The nanobody covered a largely helical patch on the nitrogen regulatory protein P-II from Alphaproteobacteria. Two stretches of helix made up most of this surface, mixing charged side chains with small or nonpolar ones. All structures and effects described here were computed, with each design assessed at its predicted interface, and none was measured.

Target sequence: MNSTARRKKVEILADQPLVRRIVEVVKRCGVTGWTVLPVAAGGGRLNAWSDDQIAGASAKALVFTITTETHAGELVEALTPLLDSHGLLVWVTDVEVIRPERF

Starting nanobody: QVQLVESGGGVVQAGGSLRLSCAASGSDFKIYVMAWYRQAPGNVRRLVAAIGLKFGTINYEDSVRGRFTISRDNAENTVSLQMNSLKPEDTAIYYCNVLFANLEDRGLYESWGQGTQVTVSS

Here is the predicted structure of the unmutated complex.
């Protein structure tokens, strides 16, 4: 029988050159799993972007993890300096996970 | 800028214990994570243990889990590593590391200690 539990999903939209640095912060906060998704296109209040604007490169990526409330809190705290200085977008969603010991 | 002072290294017999300490000092900084890394001869520097300073979250390398304990004192900006049941494989230079922000420029930075030698003889 599969157990379930609530967890936090933290998603971080970032410029591609920052991805390695963000992953290192994730690891240092005790978060053991993470995923990087390339972003094909997007838009904001002032700008739009796409990977078509730079030959052979994606301009942004989405890094996400699903972890416990306390690890998510530590991660969000450590990312705070980067929110203004590097233009990260970070959001947190409550999720229900299957076999929660894997998260 | 953050300066780190490490202490507690030395030579010990296998099965023994040592306690490492690292104190962070400086002005106008906020520390997010304090950690210990180690580097054995001929190898890359690897994480041993880390502790987040707001929520106290802890991460250990698998080979030290159950033998080493990281702890902190936020009032002194000090992290300690209690190392029990030491093995010859634990022989390395141990480095303190902090992930911090400079409050003036809001950048996220690292600082490293100079390292302290731990030698475990059989």

Residues are numbered sequentially along each chain, not by an antibody scheme. In the starting model, the binder's CDR1 and CDR2 loops met the target's Glu77 and Glu74, while CDR3 ran across Arg21, Val25, Pro81 and Leu82. The target's Arg28 lay against CDR1, CDR3 and the framework. Each mutant was built on the best design so far, called the current lead, and compared with it. All swaps were in the binder.

## Mutant 1: L53V

The L53V swap in CDR2 strengthened the modelled interaction, and this mutant became the current lead. Both leucine and valine only grazed the target's Glu74, so the contacts did not explain the gain. The shorter, beta-branched side chain may have helped to set the shape of the loop.

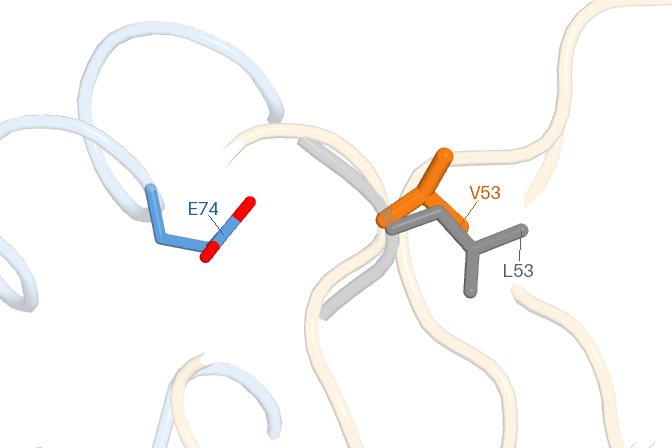
L53V near the target's Glu74, with the old side chain in gray, the new one in orange and target residues in blue. These views use one predicted model apiece and draw its polar contacts as dashes; the text follows the consensus of the predictions, so the two can differ.

## Mutant 2: Y32R

With Y32R in CDR1, the modelled interaction became much weaker, and the swap was dropped. Tyr32 had rested against the target's Glu77, Ala78 and Pro81, whereas the arginine mutant could not be placed reliably. Despite the nearby acid, a flexible, charged chain was probably a poor substitute for a flat ring lying on alanine and proline.

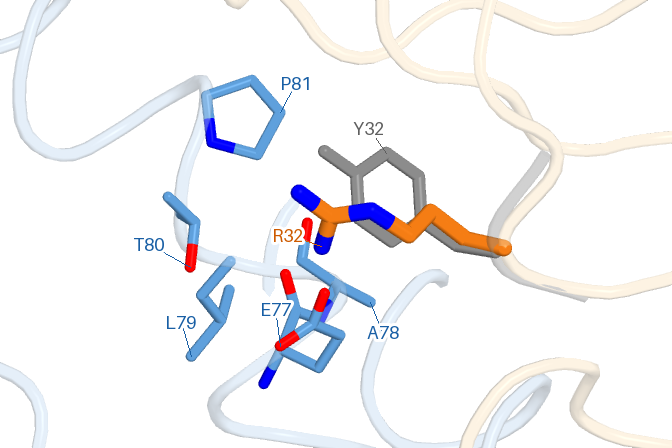
Y32R overlaid on the earlier pose, with target residues Glu77, Ala78 and Pro81.

## Mutant 3: R106K

R106K in CDR3 left the modelled interaction about the same and was not adopted. Arg106 had formed a salt bridge with the target's Asp84 in the starting design, but in the current lead it only brushed Pro81, Asp84 and Ser85. Lysine kept the positive charge and lay against Asp84, to no evident benefit.

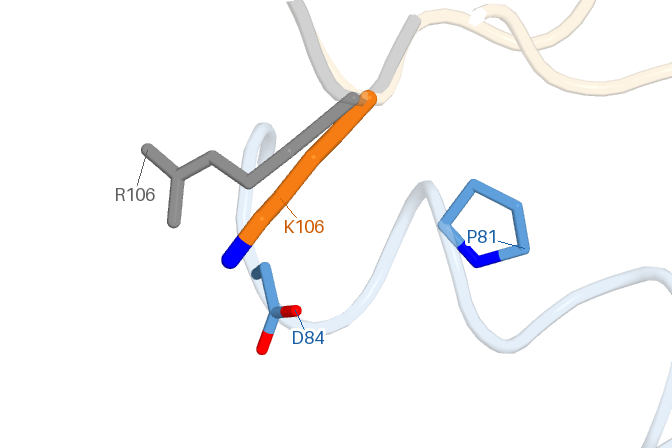
R106K beside the target's Pro81 and Asp84.

## Mutant 4: T57I

The CDR2 swap T57I sharply weakened the modelled interaction and was discarded. Thr57 had sat against the target's Thr70 and His71, hydrogen bonding to Glu74 through both backbone and side chain. Isoleucine is also beta-branched but is larger and has no hydroxyl, which may explain why no dependable pose emerged.

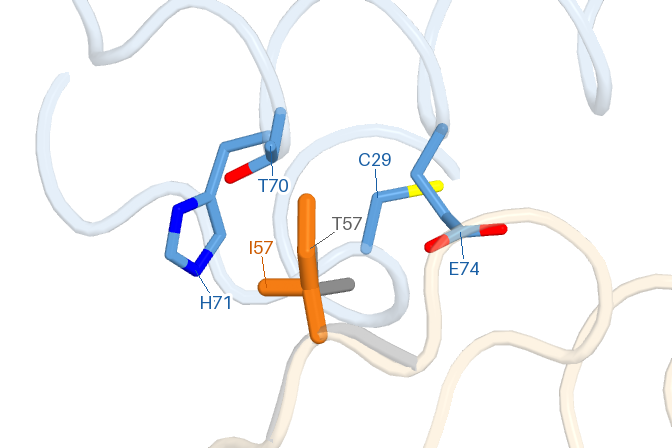
T57I overlaid on the earlier pose, with the target's Thr70, His71 and Glu74.

## Mutant 5: L108Q

L108Q in CDR3 gave a weaker modelled interaction, so leucine stayed. Leu108 had covered the target's Pro81 and Leu82 while its backbone hydrogen bonded to Arg21. The mutant's placement was uncertain, but a polar amide would be expected to suit this nonpolar spot less well.

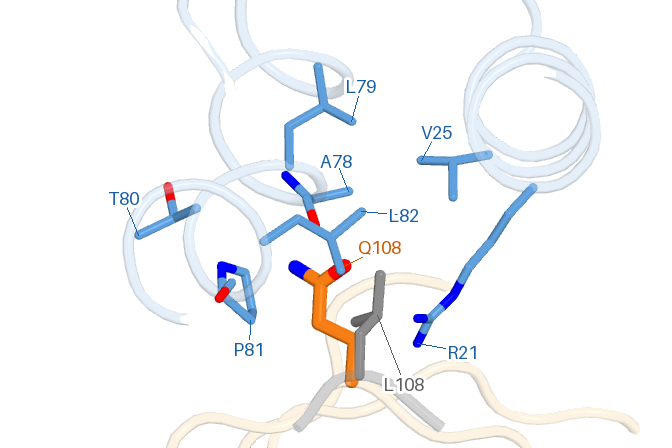
L108Q overlaid on the earlier pose, with the target's Arg21, Val25, Pro81 and Leu82.

## Mutant 6: R106P

The modelled interaction grew stronger with R106P in CDR3, which was carried forward. Where arginine had made only glancing contacts, proline settled against the target's Ser85. Since lysine had made no difference, the gain plausibly came from proline's compact ring and its restraint of the loop backbone.

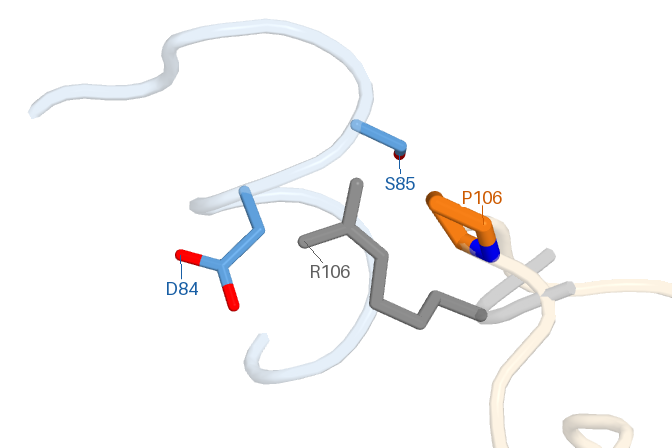
R106P beside the target's Asp84 and Ser85.

## Mutant 7: F55Y

F55Y in CDR2 made no appreciable difference to the modelled interaction, and phenylalanine was retained. Both rings lay on the target's Gly73 and Glu74, with the same backbone hydrogen bond to Glu74. Glycine leaves a helix face open for a ring to lie flat, and the added hydroxyl found no partner.

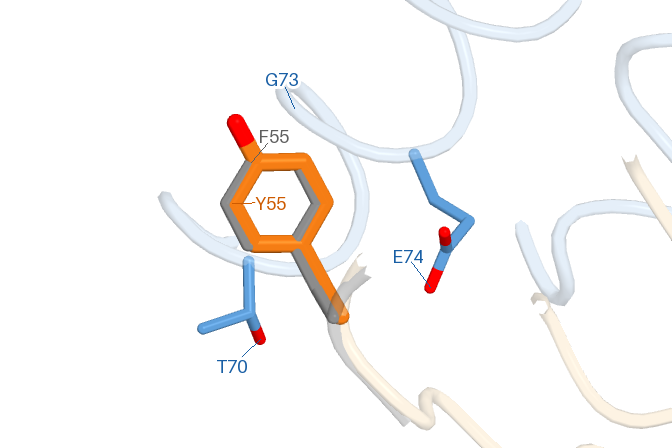
F55Y with the target's Thr70, Gly73 and Glu74.

## Mutant 8: Y32F, K54G, A101S and G107S

Combining Y32F in CDR1, K54G in CDR2, and A101S and G107S in CDR3 made the modelled interaction far weaker, and the set was rejected. No reliable pose was obtained. In the current lead, Tyr32 and Ala101 both touched the target's Pro81, Gly107 skimmed the same area, and Lys54 formed a salt bridge with Glu77. Glycine could not supply that bridge, but the loss could not be assigned to any one swap.

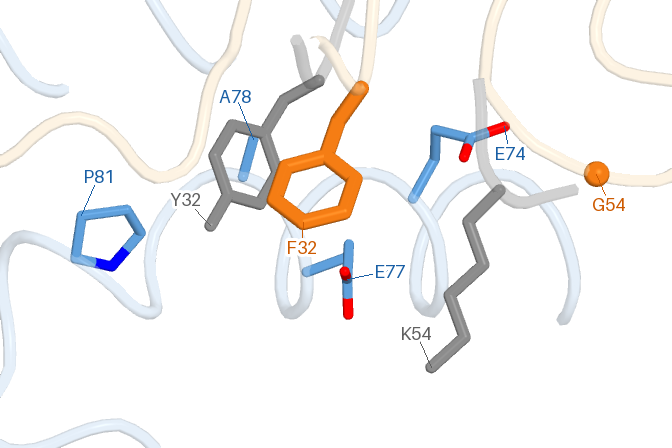
Y32F and K54G overlaid on the earlier pose, with the target's Glu74, Glu77, Ala78 and Pro81.

## Mutant 9: F55P

A much weaker modelled interaction followed F55P in CDR2, which was set aside. The mutant had no well-defined position on the target. Proline lacks both the aromatic face that covered the target's Gly73 and the backbone NH needed to donate a hydrogen bond to Glu74, and either loss could have mattered.

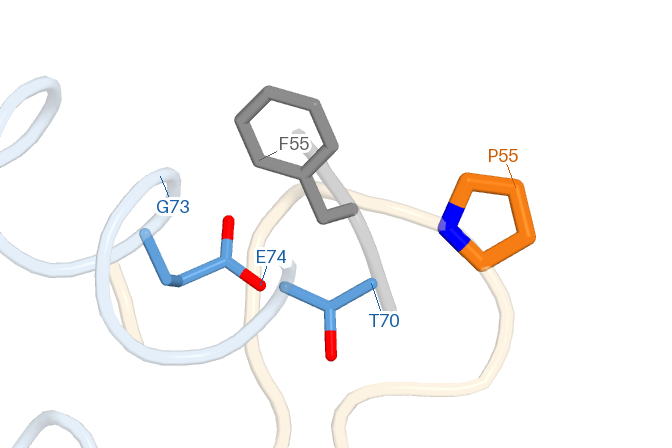
F55P overlaid on the earlier pose, with the target's Thr70, Gly73 and Glu74.

## Mutant 10: K30L, Y32L, G52S and F55L

Together, K30L and Y32L in CDR1 and G52S and F55L in CDR2 greatly weakened the modelled interaction, and none was kept. The set removed the charge that paired Lys30 with the target's Glu77, replaced the aromatic rings at 32 and 55, and added a side chain close to Glu74. The resulting pose was unreliable, and the individual effects could not be separated.

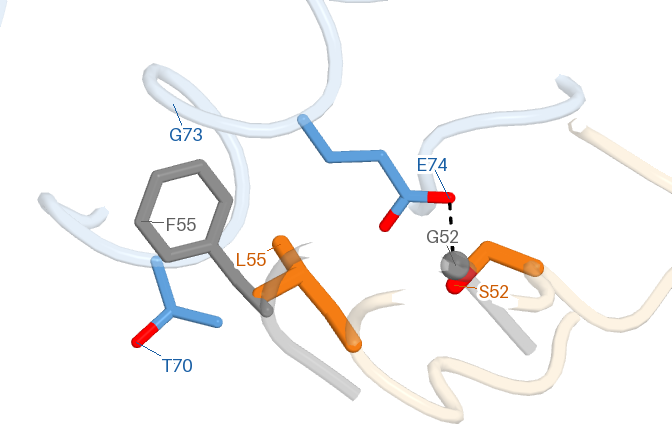
F55L and G52S with the target's Thr70, Gly73 and Glu74.

## Mutant 11: L108I

L108I in CDR3 weakened the modelled interaction, leaving the current lead in place. Isoleucine preserved the backbone hydrogen bond to the target's Arg21 and the contacts with Pro81 and Leu82, but touched Ala78 where leucine had reached Val25. Taken with the glutamine result, this suggested that the site favored leucine's shape as well as its nonpolar character.

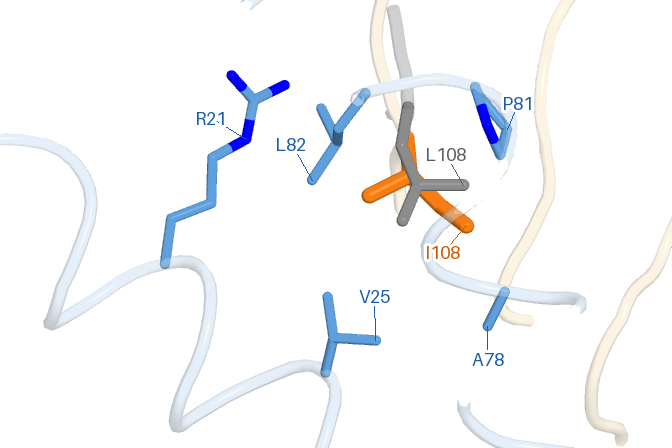
L108I among the target's Arg21, Val25, Ala78, Pro81 and Leu82.

## Mutant 12: G52R

With G52R in CDR2, the modelled interaction fell steeply, and glycine was kept. Gly52 had been just within reach of the target's Glu74. Arginine might in principle pair with that acid, but the mutant found no convincing pose, probably because there was too little room for a long side chain.

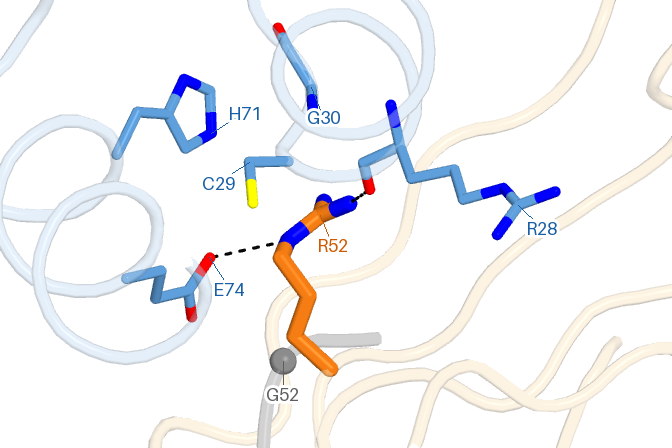
G52R with the target's Arg28, Cys29, His71 and Glu74.

## Mutant 13: T57Y

T57Y in CDR2 left the modelled interaction far weaker and was not retained. No trustworthy pose replaced the one in which Thr57 met the target's Thr70, His71 and Glu74. Tyrosine has a hydroxyl but holds it much farther from the backbone, so this result and T57I both pointed to a need for a small hydrogen bond donor.

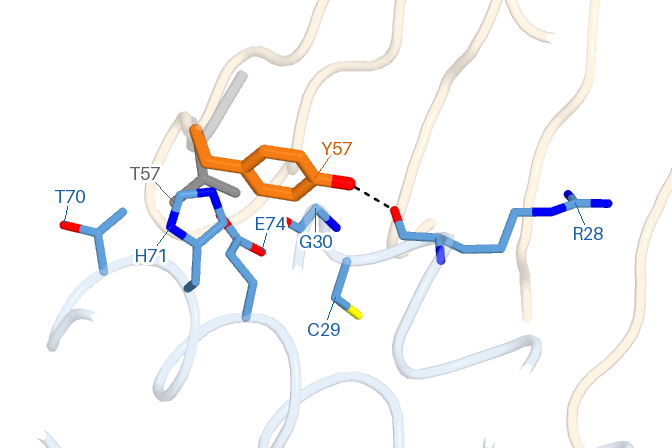
T57Y with the target's Thr70, His71 and Glu74.

## Mutant 14: F55V

The modelled interaction weakened substantially with F55V in CDR2, and the current lead stood. Unlike proline, valine keeps the backbone NH that could bond to the target's Glu74, yet this mutant also could not be placed with confidence. Since tyrosine had been tolerated, the aromatic ring over Gly73 and Glu74 was probably the important feature.

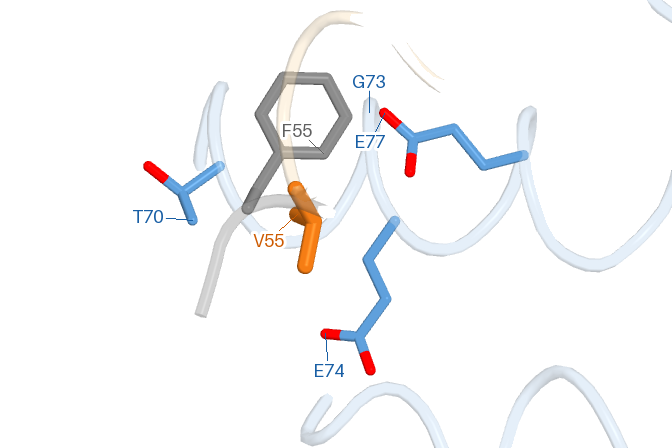
F55V with the target's Gly73, Glu74 and Glu77.

## Mutant 15: G107D

G107D in CDR3 produced a stronger modelled interaction and entered the current lead. Glycine had only skimmed the target's Pro81, Leu82 and Ser85. Aspartate formed a salt bridge with Arg21 and rested on Ser85, while the backbone of the binder's Pro106 gained a hydrogen bond to Ser85. Giving the target's arginine an oppositely charged partner likely accounted for much of the gain.

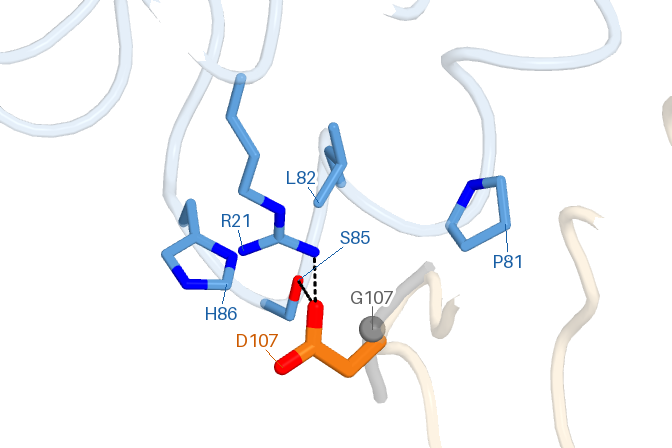
G107D with the target's Arg21, Pro81, Leu82 and Ser85.

## Mutant 16: D105N

After D105N in CDR3, the modelled interaction was essentially unchanged, and the swap was not taken up. Neither aspartate nor asparagine made lasting contact with the target, consistent with the charge here mattering little.

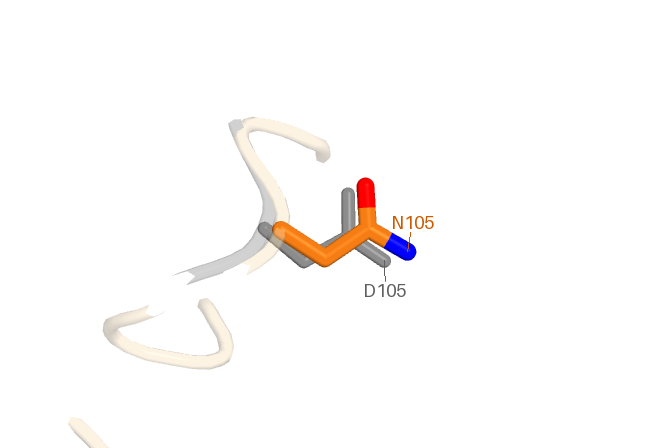
D105N, with no target residue close enough to be drawn.

## Mutant 17: Y32G

Y32G in CDR1 made the modelled interaction much weaker and was rejected. The binder adopted a different pose, in which Gly32 was only marginally in contact with the target's Val76 and Glu77. As with arginine, the ring's packing on Glu77, Ala78 and Pro81 was gone, suggesting that it helped to hold the nanobody in position.

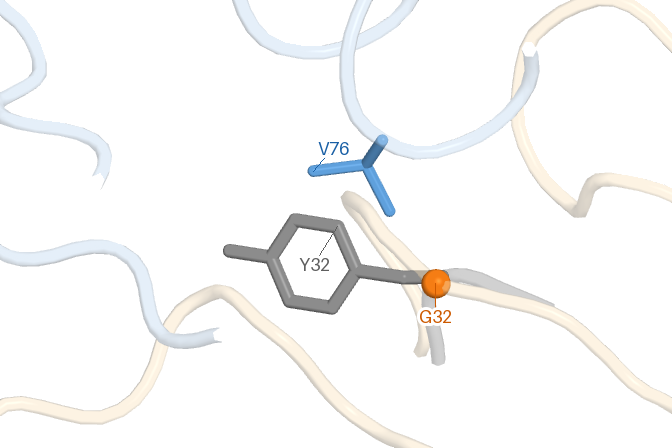
Y32G near the target's Val76, with the earlier binder overlaid on the mutant's pose.

## Mutant 18: V33I, M34S, A101S and D105N

V33I and M34S in CDR1, combined with A101S and D105N in CDR3, strengthened the modelled interaction, and all four were carried forward. Ile33 lay against the target's Arg28 as valine had, and Ser101 against Pro81 as alanine had. Positions 34 and 105 made no persistent target contact before or after. These contacts did not explain the gain, and although D105N alone had been neutral, no single swap could be credited.

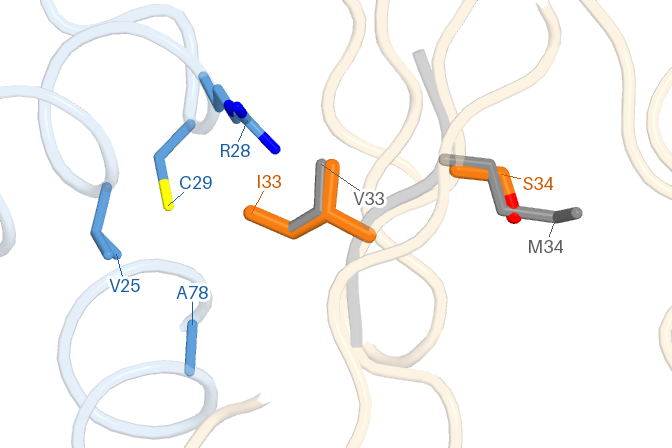
V33I and M34S with the target's Val25, Arg28, Cys29 and Ala78.

## Mutant 19: F55Y

Repeated on the updated lead, F55Y in CDR2 again left the modelled interaction about level and was not adopted. Tyrosine reproduced phenylalanine's contacts with the target's Gly73 and Glu74, including the backbone hydrogen bond, so the two rings appeared interchangeable.

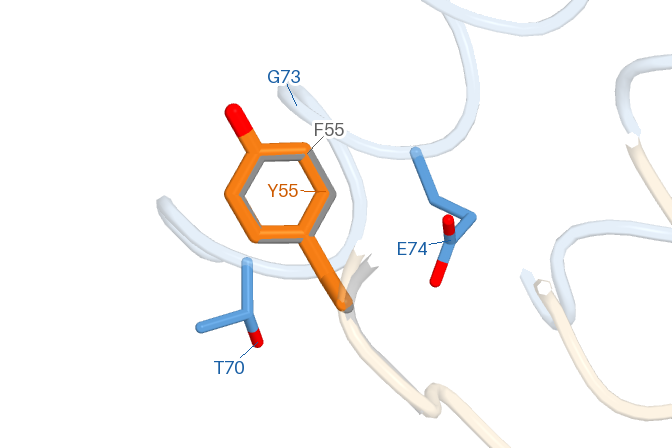
F55Y beside the target's Thr70, Gly73 and Glu74.

## What the predictions favor

Mutant 18 was the best design overall, carrying V33I, M34S, L53V, A101S, D105N, R106P and G107D. Its modelled interaction was far stronger than that of the starting nanobody, although the interface was predicted with only moderate confidence.

Final nanobody: QVQLVESGGGVVQAGGSLRLSCAASGSDFKIYISAWYRQAPGNVRRLVAAIGVKFGTINYEDSVRGRFTISRDNAENTVSLQMNSLKPEDTAIYYCNVLFSNLENPDLYESWGQGTQVTVSS

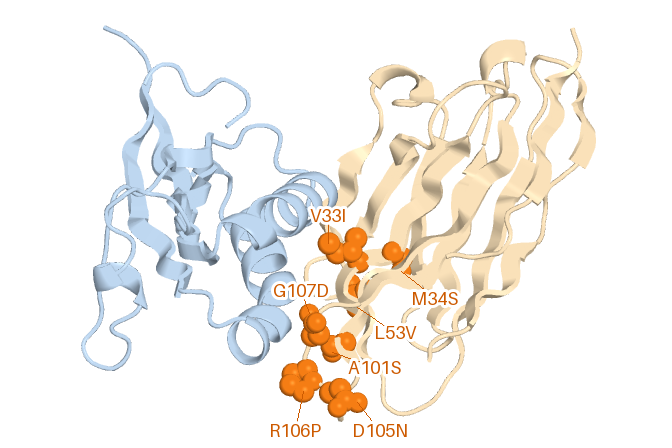
The final complex, with the target in pale blue, the binder in pale orange and side chains that differ from the start as orange spheres.

The predictions favored a binder that matched the target's charges. Lys30 and Lys54 paired with the target's Glu77, and Asp107 with its Arg21. The target's Glu74 was held by the CDR2 backbone from 54 to 57 and by the small hydroxyl side chain of Thr57. Its Arg28 formed a salt bridge with Glu110 and hydrogen bonds with Tyr37 and Asn97, though those binder positions were never varied.

Between these polar contacts, the models favored close-fitting shapes: an aromatic ring at binder position 32 over the target's Ala78 and Pro81, phenylalanine or tyrosine at 55 over Gly73, and leucine at 108 on Pro81 and Leu82. At the edges, proline at 106 and valine at 53 were preferred. The predictions argued against removing either aromatic ring, putting a bulky side chain at 52 or 57, or replacing Leu108 with a polar or beta-branched residue.